# Designing a minibinder for a YceI family protein

A methionine lies among the nonpolar side chains of a strand surface, with lysines nearby, on the target, a YceI family protein from Bacteroidota. All structures and binding effects described here are computed, and none is measured.

Target sequence: MNTLRVIFFSLMGIVLFHTTTYAQDKYICKTGHVYFISKTDIIDIDADNYNLASILNTKNGEVIFMIPMRGFKFKLPLAEEHFNENYIESEKYPQAKFKGKFINFDKIDFSKDGQQYVEVEGEMSIHGQTKKIKEAGIIEIRKGEIHAKSILKIALQDYGIKIPNLVINKVADIIDVKIDLKYEPFTK

Starting minibinder, 64 residues: MSDMSLAEKWAVVIMLSKGNAYDVSPEIRRLLERMDELDPNDPAEEEEFERLYDEVEAARRAQR

Folding the sequences together gives this model.
């Protein structure tokens, strides 16, 4: 009889300890910038996308972004058409997705203004293929806003992306993708 | 099929609302507008968000 009552008090204490406060440390980026340049023997071909959507959770270190593939804009309309129709197949695979976490989360102080080193690890999905990646970056915290920058190395063959040999050689199959995200508190 | 988190679903909604207007039917656009009125930090609104999200995905599949 006394053992049962002790268990009830312990369960009550555990419940109080496990009460979760509603999180308000979510950050949003609606217009994240993605830039890449593809170097060829003839010309450099570059593209910008300003439609990266991202959510950052500073309580658990989760990072998610979605990139609409038709948001990439090229100076050459034919290059843009080939990107969407032949290389990425944007109708069939309309977005790229990253889902990951800060692996150095314990060393990040989101209340401290200034620059901090970050590392993220997670799954990148492009062109219907998913690859685990780890990348480094920098965040700058200022007045409750977070500005994140990183350069991702994307090996096209990992995602089944085939570009004619005349455009990119053996070494150019790895593309540097620059990410520039300005986060603000996710409220409303 | 996929067990997407709430945060993943919000990221899709944000992406579809601005950066992908070309691929959004009038039905999906109206659903996104209703979702834009929801508070992402209010747990009481999560069930409504999830139901609207399922309608968006069903409509997207029907367009294929």

The binder's first helix lies across that methionine, Met66, and a binder loop reaches the target's Phe186. Each variant changes the template, the best design so far.

## 1. Met4Tyr + Ala11Leu

In the first helix, Met4 grazes the target's Met66 and Ala11 rests against it. Predicted binding is improved, and this variant becomes the template. Leu11 spreads across the target's Ala53, Ser54, Ile55, Ile64, Phe65 and Met66, while Tyr4 meets Met66 and hydrogen-bonds to Gln95. Leucine probably fills nonpolar space that alanine leaves open, though either change could contribute.

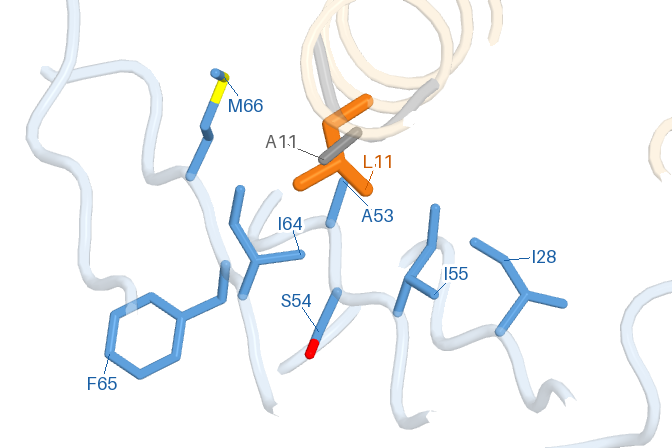
Ala11Leu near the target's Ile55, Ile64 and Met66, with the old side chain gray, the new one orange and target residues blue. In every panel, a dashed line is a polar contact in that particular model; only those that persist from model to model count as bonds in the text.

## 2. Ser5Asp

Ser5, in the first helix, has no lasting target contact. The change is predicted to destabilize the complex and is dropped. Asp5 makes no contact either, but Tyr4 swings from the target's Met66 and Gln95 toward Glu62, Lys99 and Gly100. Any effect seems indirect.

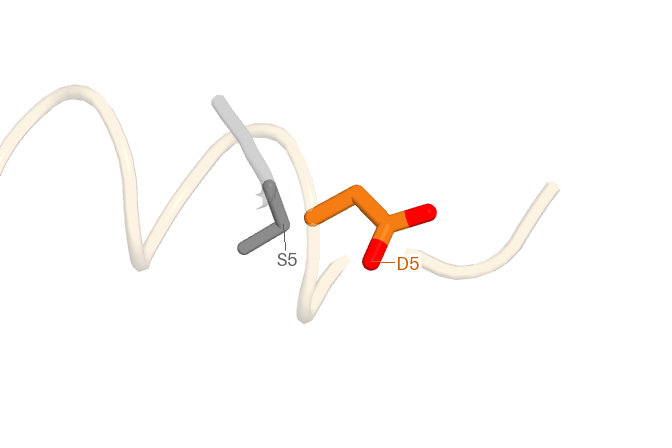
Ser5Asp, with no target residue close enough to draw.

## 3. Leu38Arg + Asn41Arg

In the loop after the second helix, Leu38 brushes the target's Lys188 and Asn41 hydrogen-bonds to the backbone of Phe186. Predicted binding is sharply reduced, and no reliable pose emerges. Arginines may be unwelcome near the target's lysines, or may disturb the loop itself.

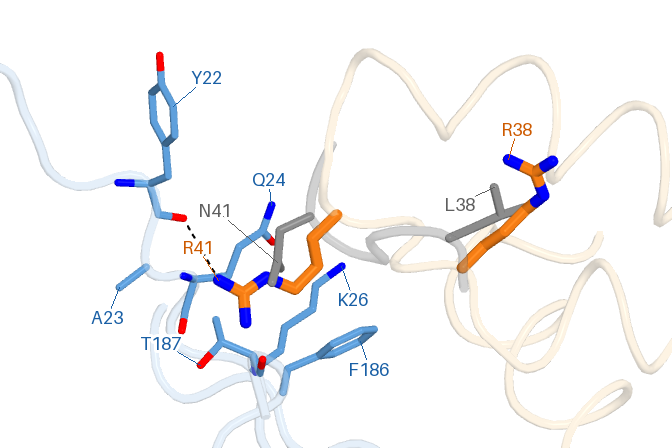
Leu38Arg and Asn41Arg near the target's Gln24, Lys26 and Phe186.

## 4. Gly19Ala + Glu37Ser + Asn41Asp

Gly19, just past the first helix, grazes the target's Asn51; Glu37, ending the second, grazes Lys188; Asn41 bonds to the Phe186 backbone. Together the changes are predicted to destabilize the complex greatly. Ala19 and Ser37 lose contact, and Asp41 only brushes the target's Lys26. Aspartate lacks asparagine's side-chain hydrogen-bond donor, which may explain part of the loss.

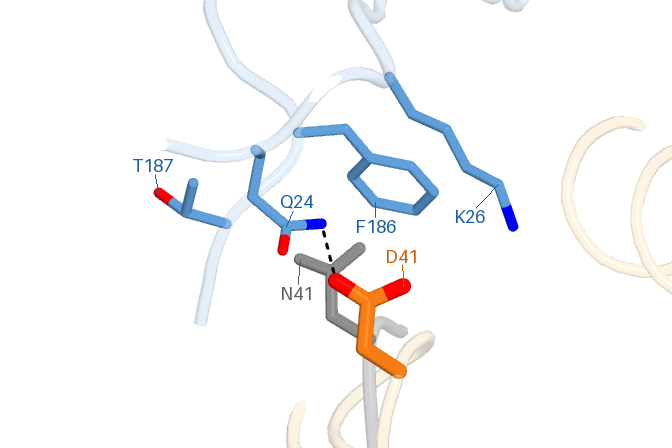
Asn41Asp near the target's Lys26, Phe186 and Thr187.

## 5. Leu11Ile + Glu37Tyr

Leu11 covers the target's patch from Ala53 to Met66, while Glu37 only skims Lys188. The variant shows greatly reduced predicted binding. Ile11 keeps leucine's partners except Phe65, and Tyr37 remains peripheral. Isoleucine's branching near the backbone may fit less well, but the contacts do not explain so large a loss.

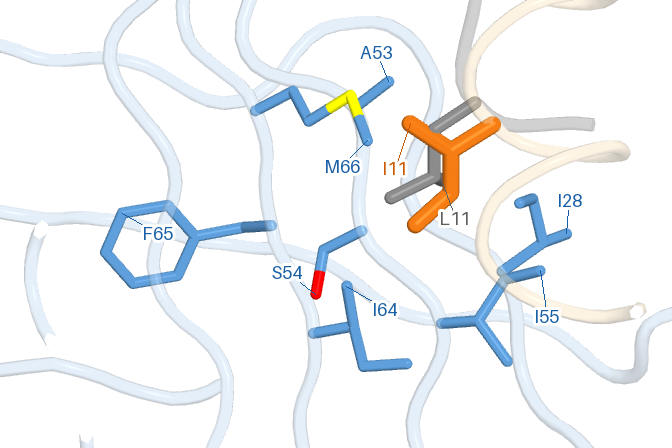
Leu11Ile among the target's Ile55, Ile64, Phe65 and Met66.

## 6. Asn20Leu

Asn20, in the loop after the first helix, makes slight contact with the target's Asn51. This change is predicted to stabilize the complex and enters the template. Leu20 lies against the target's Asn51 and Pro68, plausibly because a nonpolar side chain suits the proline ring. Elsewhere, the binder's Glu8 regains a salt bridge to Lys99, while Tyr4 leaves Met66 and Gln95.

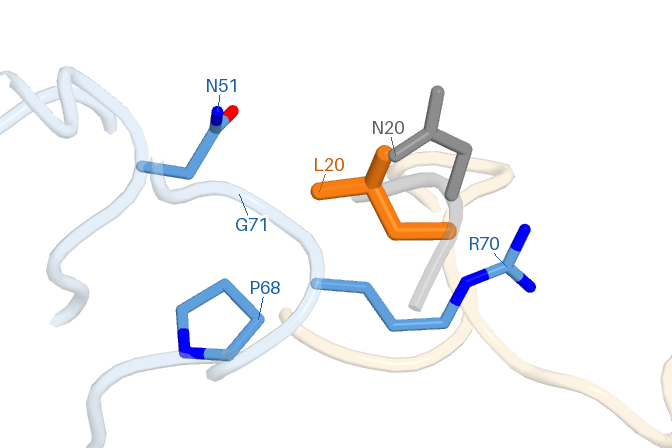
Asn20Leu near the target's Asn51 and Pro68, with the old binder laid onto the new pose.

## 7. Leu20Gly + Glu37Gln + Leu38Pro

Leu20 rests on the target's Asn51 and Pro68; Glu37 and Leu38 skim Lys188. Predicted binding is heavily reduced, with no dependable pose. Glycine removes the side chain that covers Pro68, and proline restricts the backbone, so either could be responsible.

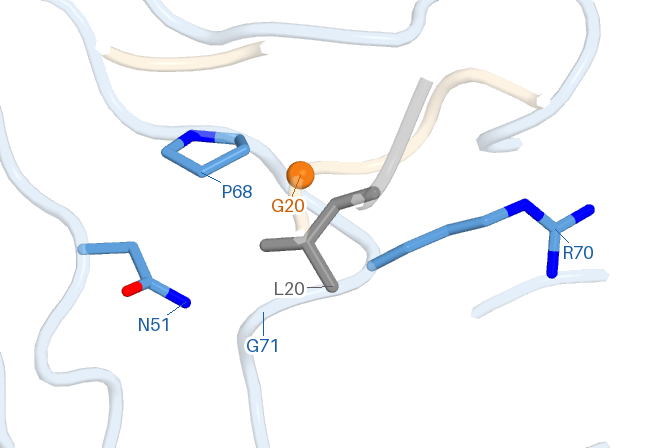
Leu20Gly near the target's Asn51 and Pro68.

## 8. Glu8Gln + Leu20Gly + Pro40Lys

Glu8, in the first helix, touches the target's Ile64 and forms salt bridges with Lys97 and Lys99. Leu20 covers Pro68, and loop residue Pro40 sits against Phe186 and Thr187. The prediction is a strongly destabilized complex whose pose is uncertain. Neutralizing Glu8 and replacing nonpolar side chains probably weakens several separate footholds.

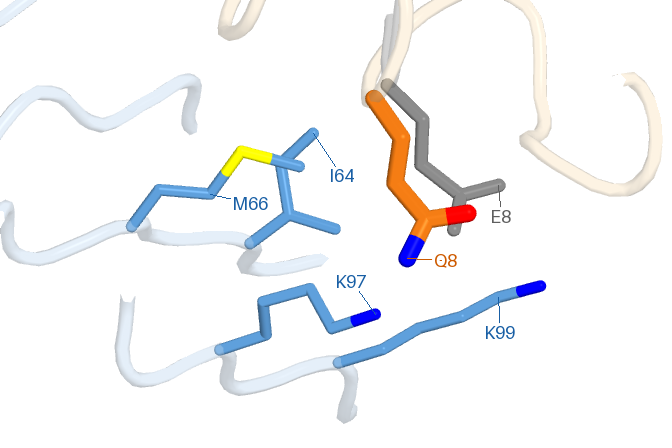
Glu8Gln near the target's Ile64, Lys97 and Lys99.

## 9. Glu8Arg + Leu20Gly + Glu37Ser

Glu8 pairs with the target's Lys97 and Lys99, Leu20 meets Asn51 and Pro68, and Glu37 brushes Lys188. Predicted binding is much reduced. Arg8 lies on the target's Ile64 and Met66 without the salt bridges, Gly20 loses contact, and Ser37 stays marginal. A positive charge likely suits the lysines poorly, although its share of the loss is not isolated.

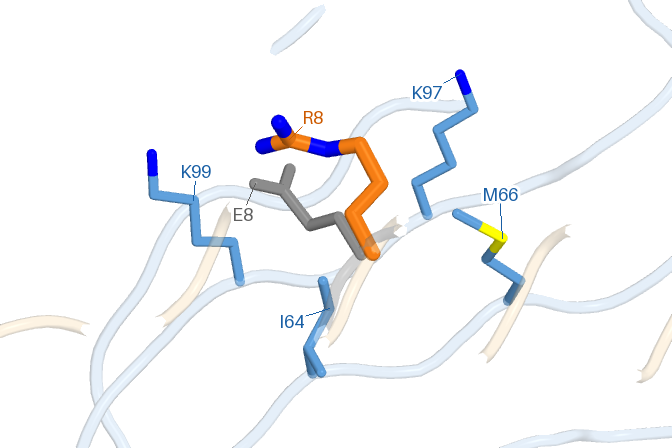
Glu8Arg near the target's Met66, Lys97 and Lys99.

## 10. Leu38Asp

Leu38 has only a glancing contact with the target's Lys188. This single change is predicted to destabilize the complex severely, leaving no trustworthy pose. So faint a contact cannot explain that. Since the arginine and proline variants also lose the pose, leucine may provide nonpolar support that positions the binder's loop.

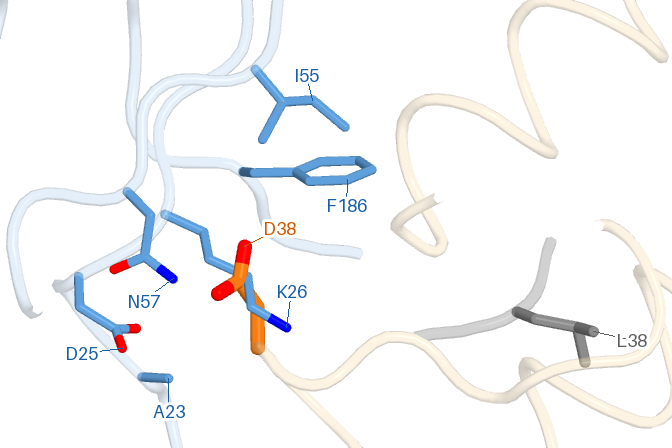
Leu38Asp, laid onto the template's pose, near the target's Lys26, Ile55 and Phe186.

## 11. Ala7Ile + Leu11Glu + Ile14Val

Along the first helix, Ala7 touches the target's Ile55, Leu11 covers the patch around Ile64, and Ile14 meets Ile28, Lys30 and Ala53. Predicted binding is drastically reduced, and the binder cannot be placed with confidence. Burying glutamate's charge against nonpolar residues is a likely cost; the other changes may also spoil the fit.

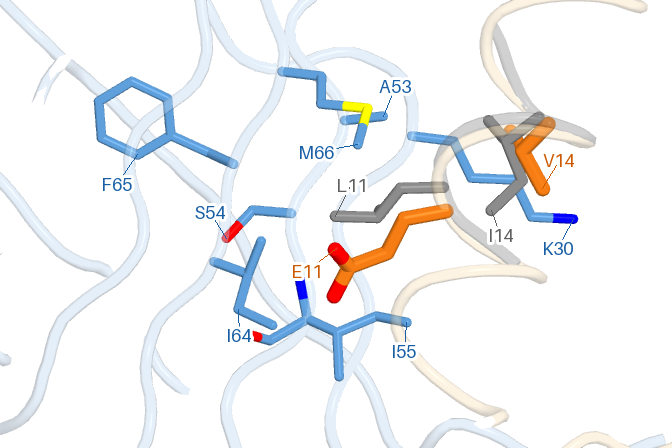
Leu11Glu and Ile14Val, laid onto the template's pose, near the target's Lys30, Ile55 and Met66.

## 12. Leu11Phe + Ile14Asn + Pro40Phe

Leu11 and Ile14 share the target's surface around Ala53, and Pro40 contacts Phe186 and Thr187. The set is predicted to be strongly destabilizing, and the pose is unresolved. The aromatic rings may be too bulky, and asparagine too polar to replace isoleucine.

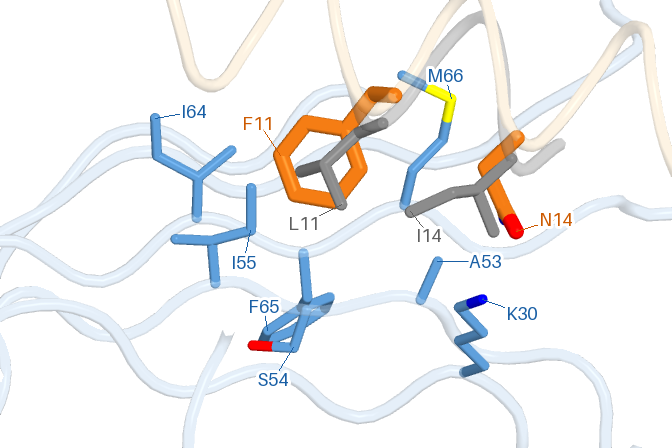
Leu11Phe and Ile14Asn near the target's Lys30, Ala53 and Ile64.

## 13. Tyr4Asp + Leu20Phe + Ala21Glu

Tyr4 now only grazes the target's Lys97, Leu20 lies on Asn51 and Pro68, and neighboring Ala21 skims Arg70. Predicted binding is essentially unchanged, so the template stays. Phe20 extends to the target's Arg70 and Gly71, and Glu21 touches Pro94 and hydrogen-bonds to Gln95. Asp4 loses contact, and Glu8 packs less against the lysines. Gains and losses may cancel.

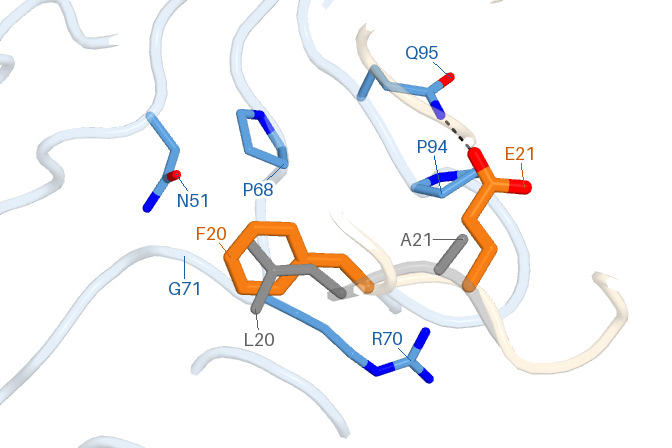
Leu20Phe and Ala21Glu near the target's Pro68, Arg70, Pro94 and Gln95.

## 14. Tyr22Asp + Asp39Gln

Loop residue Tyr22 hydrogen-bonds to the target's Arg70 and also touches Ser90 and Glu91; Asp39 lies against Lys188. A large reduction in binding is predicted. Asp22 has no stable contact, and Gln39 only brushes Thr187 and Lys188. Removing the ring could matter, as could removing a negative charge beside a lysine.

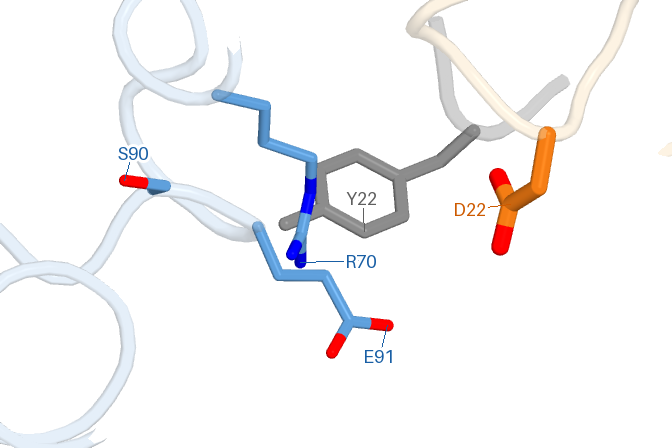
Tyr22Asp near the target's Arg70, Ser90 and Glu91.

## 15. Ala21Lys

Ala21 sits at the edge of the site, just reaching the target's Arg70. Predicted binding is reduced, and the change is set aside. Lys21 lies against Arg70, where repulsion between positive charges probably outweighs the added contact.

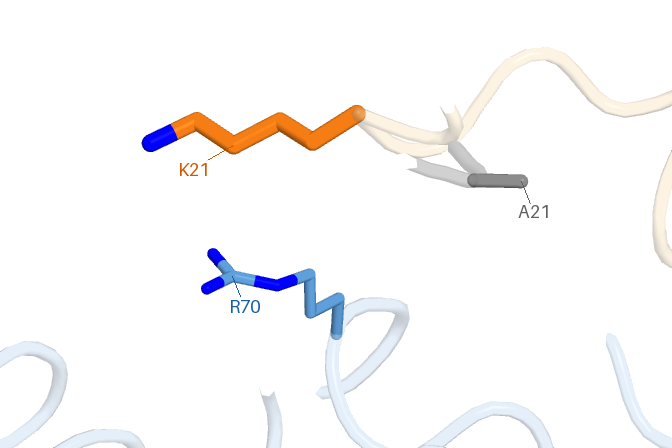
Ala21Lys beside the target's Arg70, with the old binder laid onto the new pose.

## 16. Tyr4Met + Ser5Asp + Tyr22Glu

Tyr4 and Ser5 skim the target's Lys97 and Ile64, respectively, while Tyr22 engages Arg70, Ser90 and Glu91. The combination is predicted to stabilize the complex and becomes the template. The restored Met4 settles on the target's Glu62, Ile64 and Lys99, and the binder's Asp3 gains a hydrogen bond to Asn57. Asp5 and Glu22 make no lasting contact. A better-seated helix start may explain the gain, though no single change can be credited. Tyr22's contacts prove dispensable here, and Asp5, unfavorable in variant 2, is tolerated.

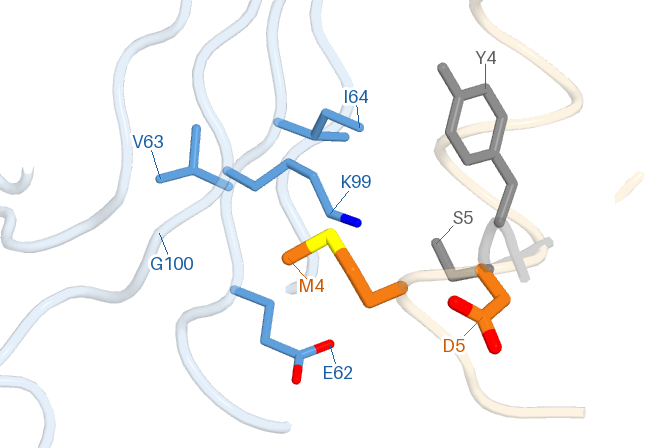
Tyr4Met and Ser5Asp near the target's Glu62, Ile64 and Lys99, with the old binder laid onto the new pose.

## The best design

Variant 16 is the best overall: MSDMDLAEKWLVVIMLSKGLAEDVSPEIRRLLERMDELDPNDPAEEEEFERLYDEVEAARRAQR

It differs from the start by Ser5Asp + Ala11Leu + Asn20Leu + Tyr22Glu. Its predicted binding is greatly improved, and its interface is modelled with confidence.

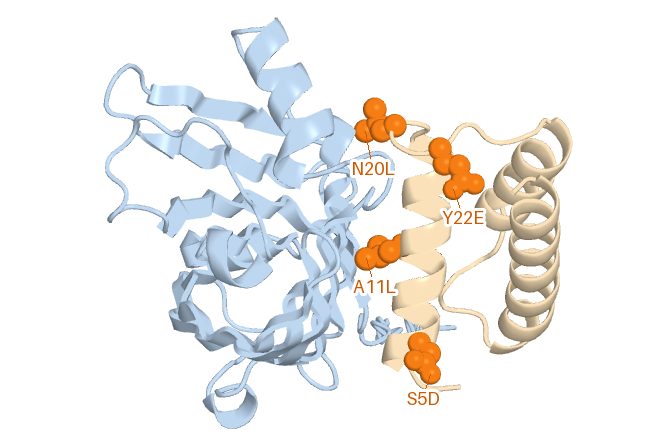
The final complex, with the target pale blue, the binder pale orange and side chains that differ from the start as orange spheres.

## What this target wants

The predictions favor a nonpolar helix face over the target's Ile55, Ile64 and Met66, centered on binder Leu11 and flanked by Met4, Ala7, Val12, Ile14 and Met15. Binder position 8 appears to suit an acid that pairs with the target's Lys97 and Lys99. Position 20 favors a sizable nonpolar side chain against the target's Pro68. The binder's Pro40 and Asn41 hold the target's Phe186 region, with Leu38 apparently supporting them.

Single changes argue against aspartate at binder position 38 and lysine at 21. More tentatively, since they come only in combinations, the predictions disfavor glycine at 20 and replacing Glu8, Leu11, Ile14, Glu37, Pro40 or Asn41.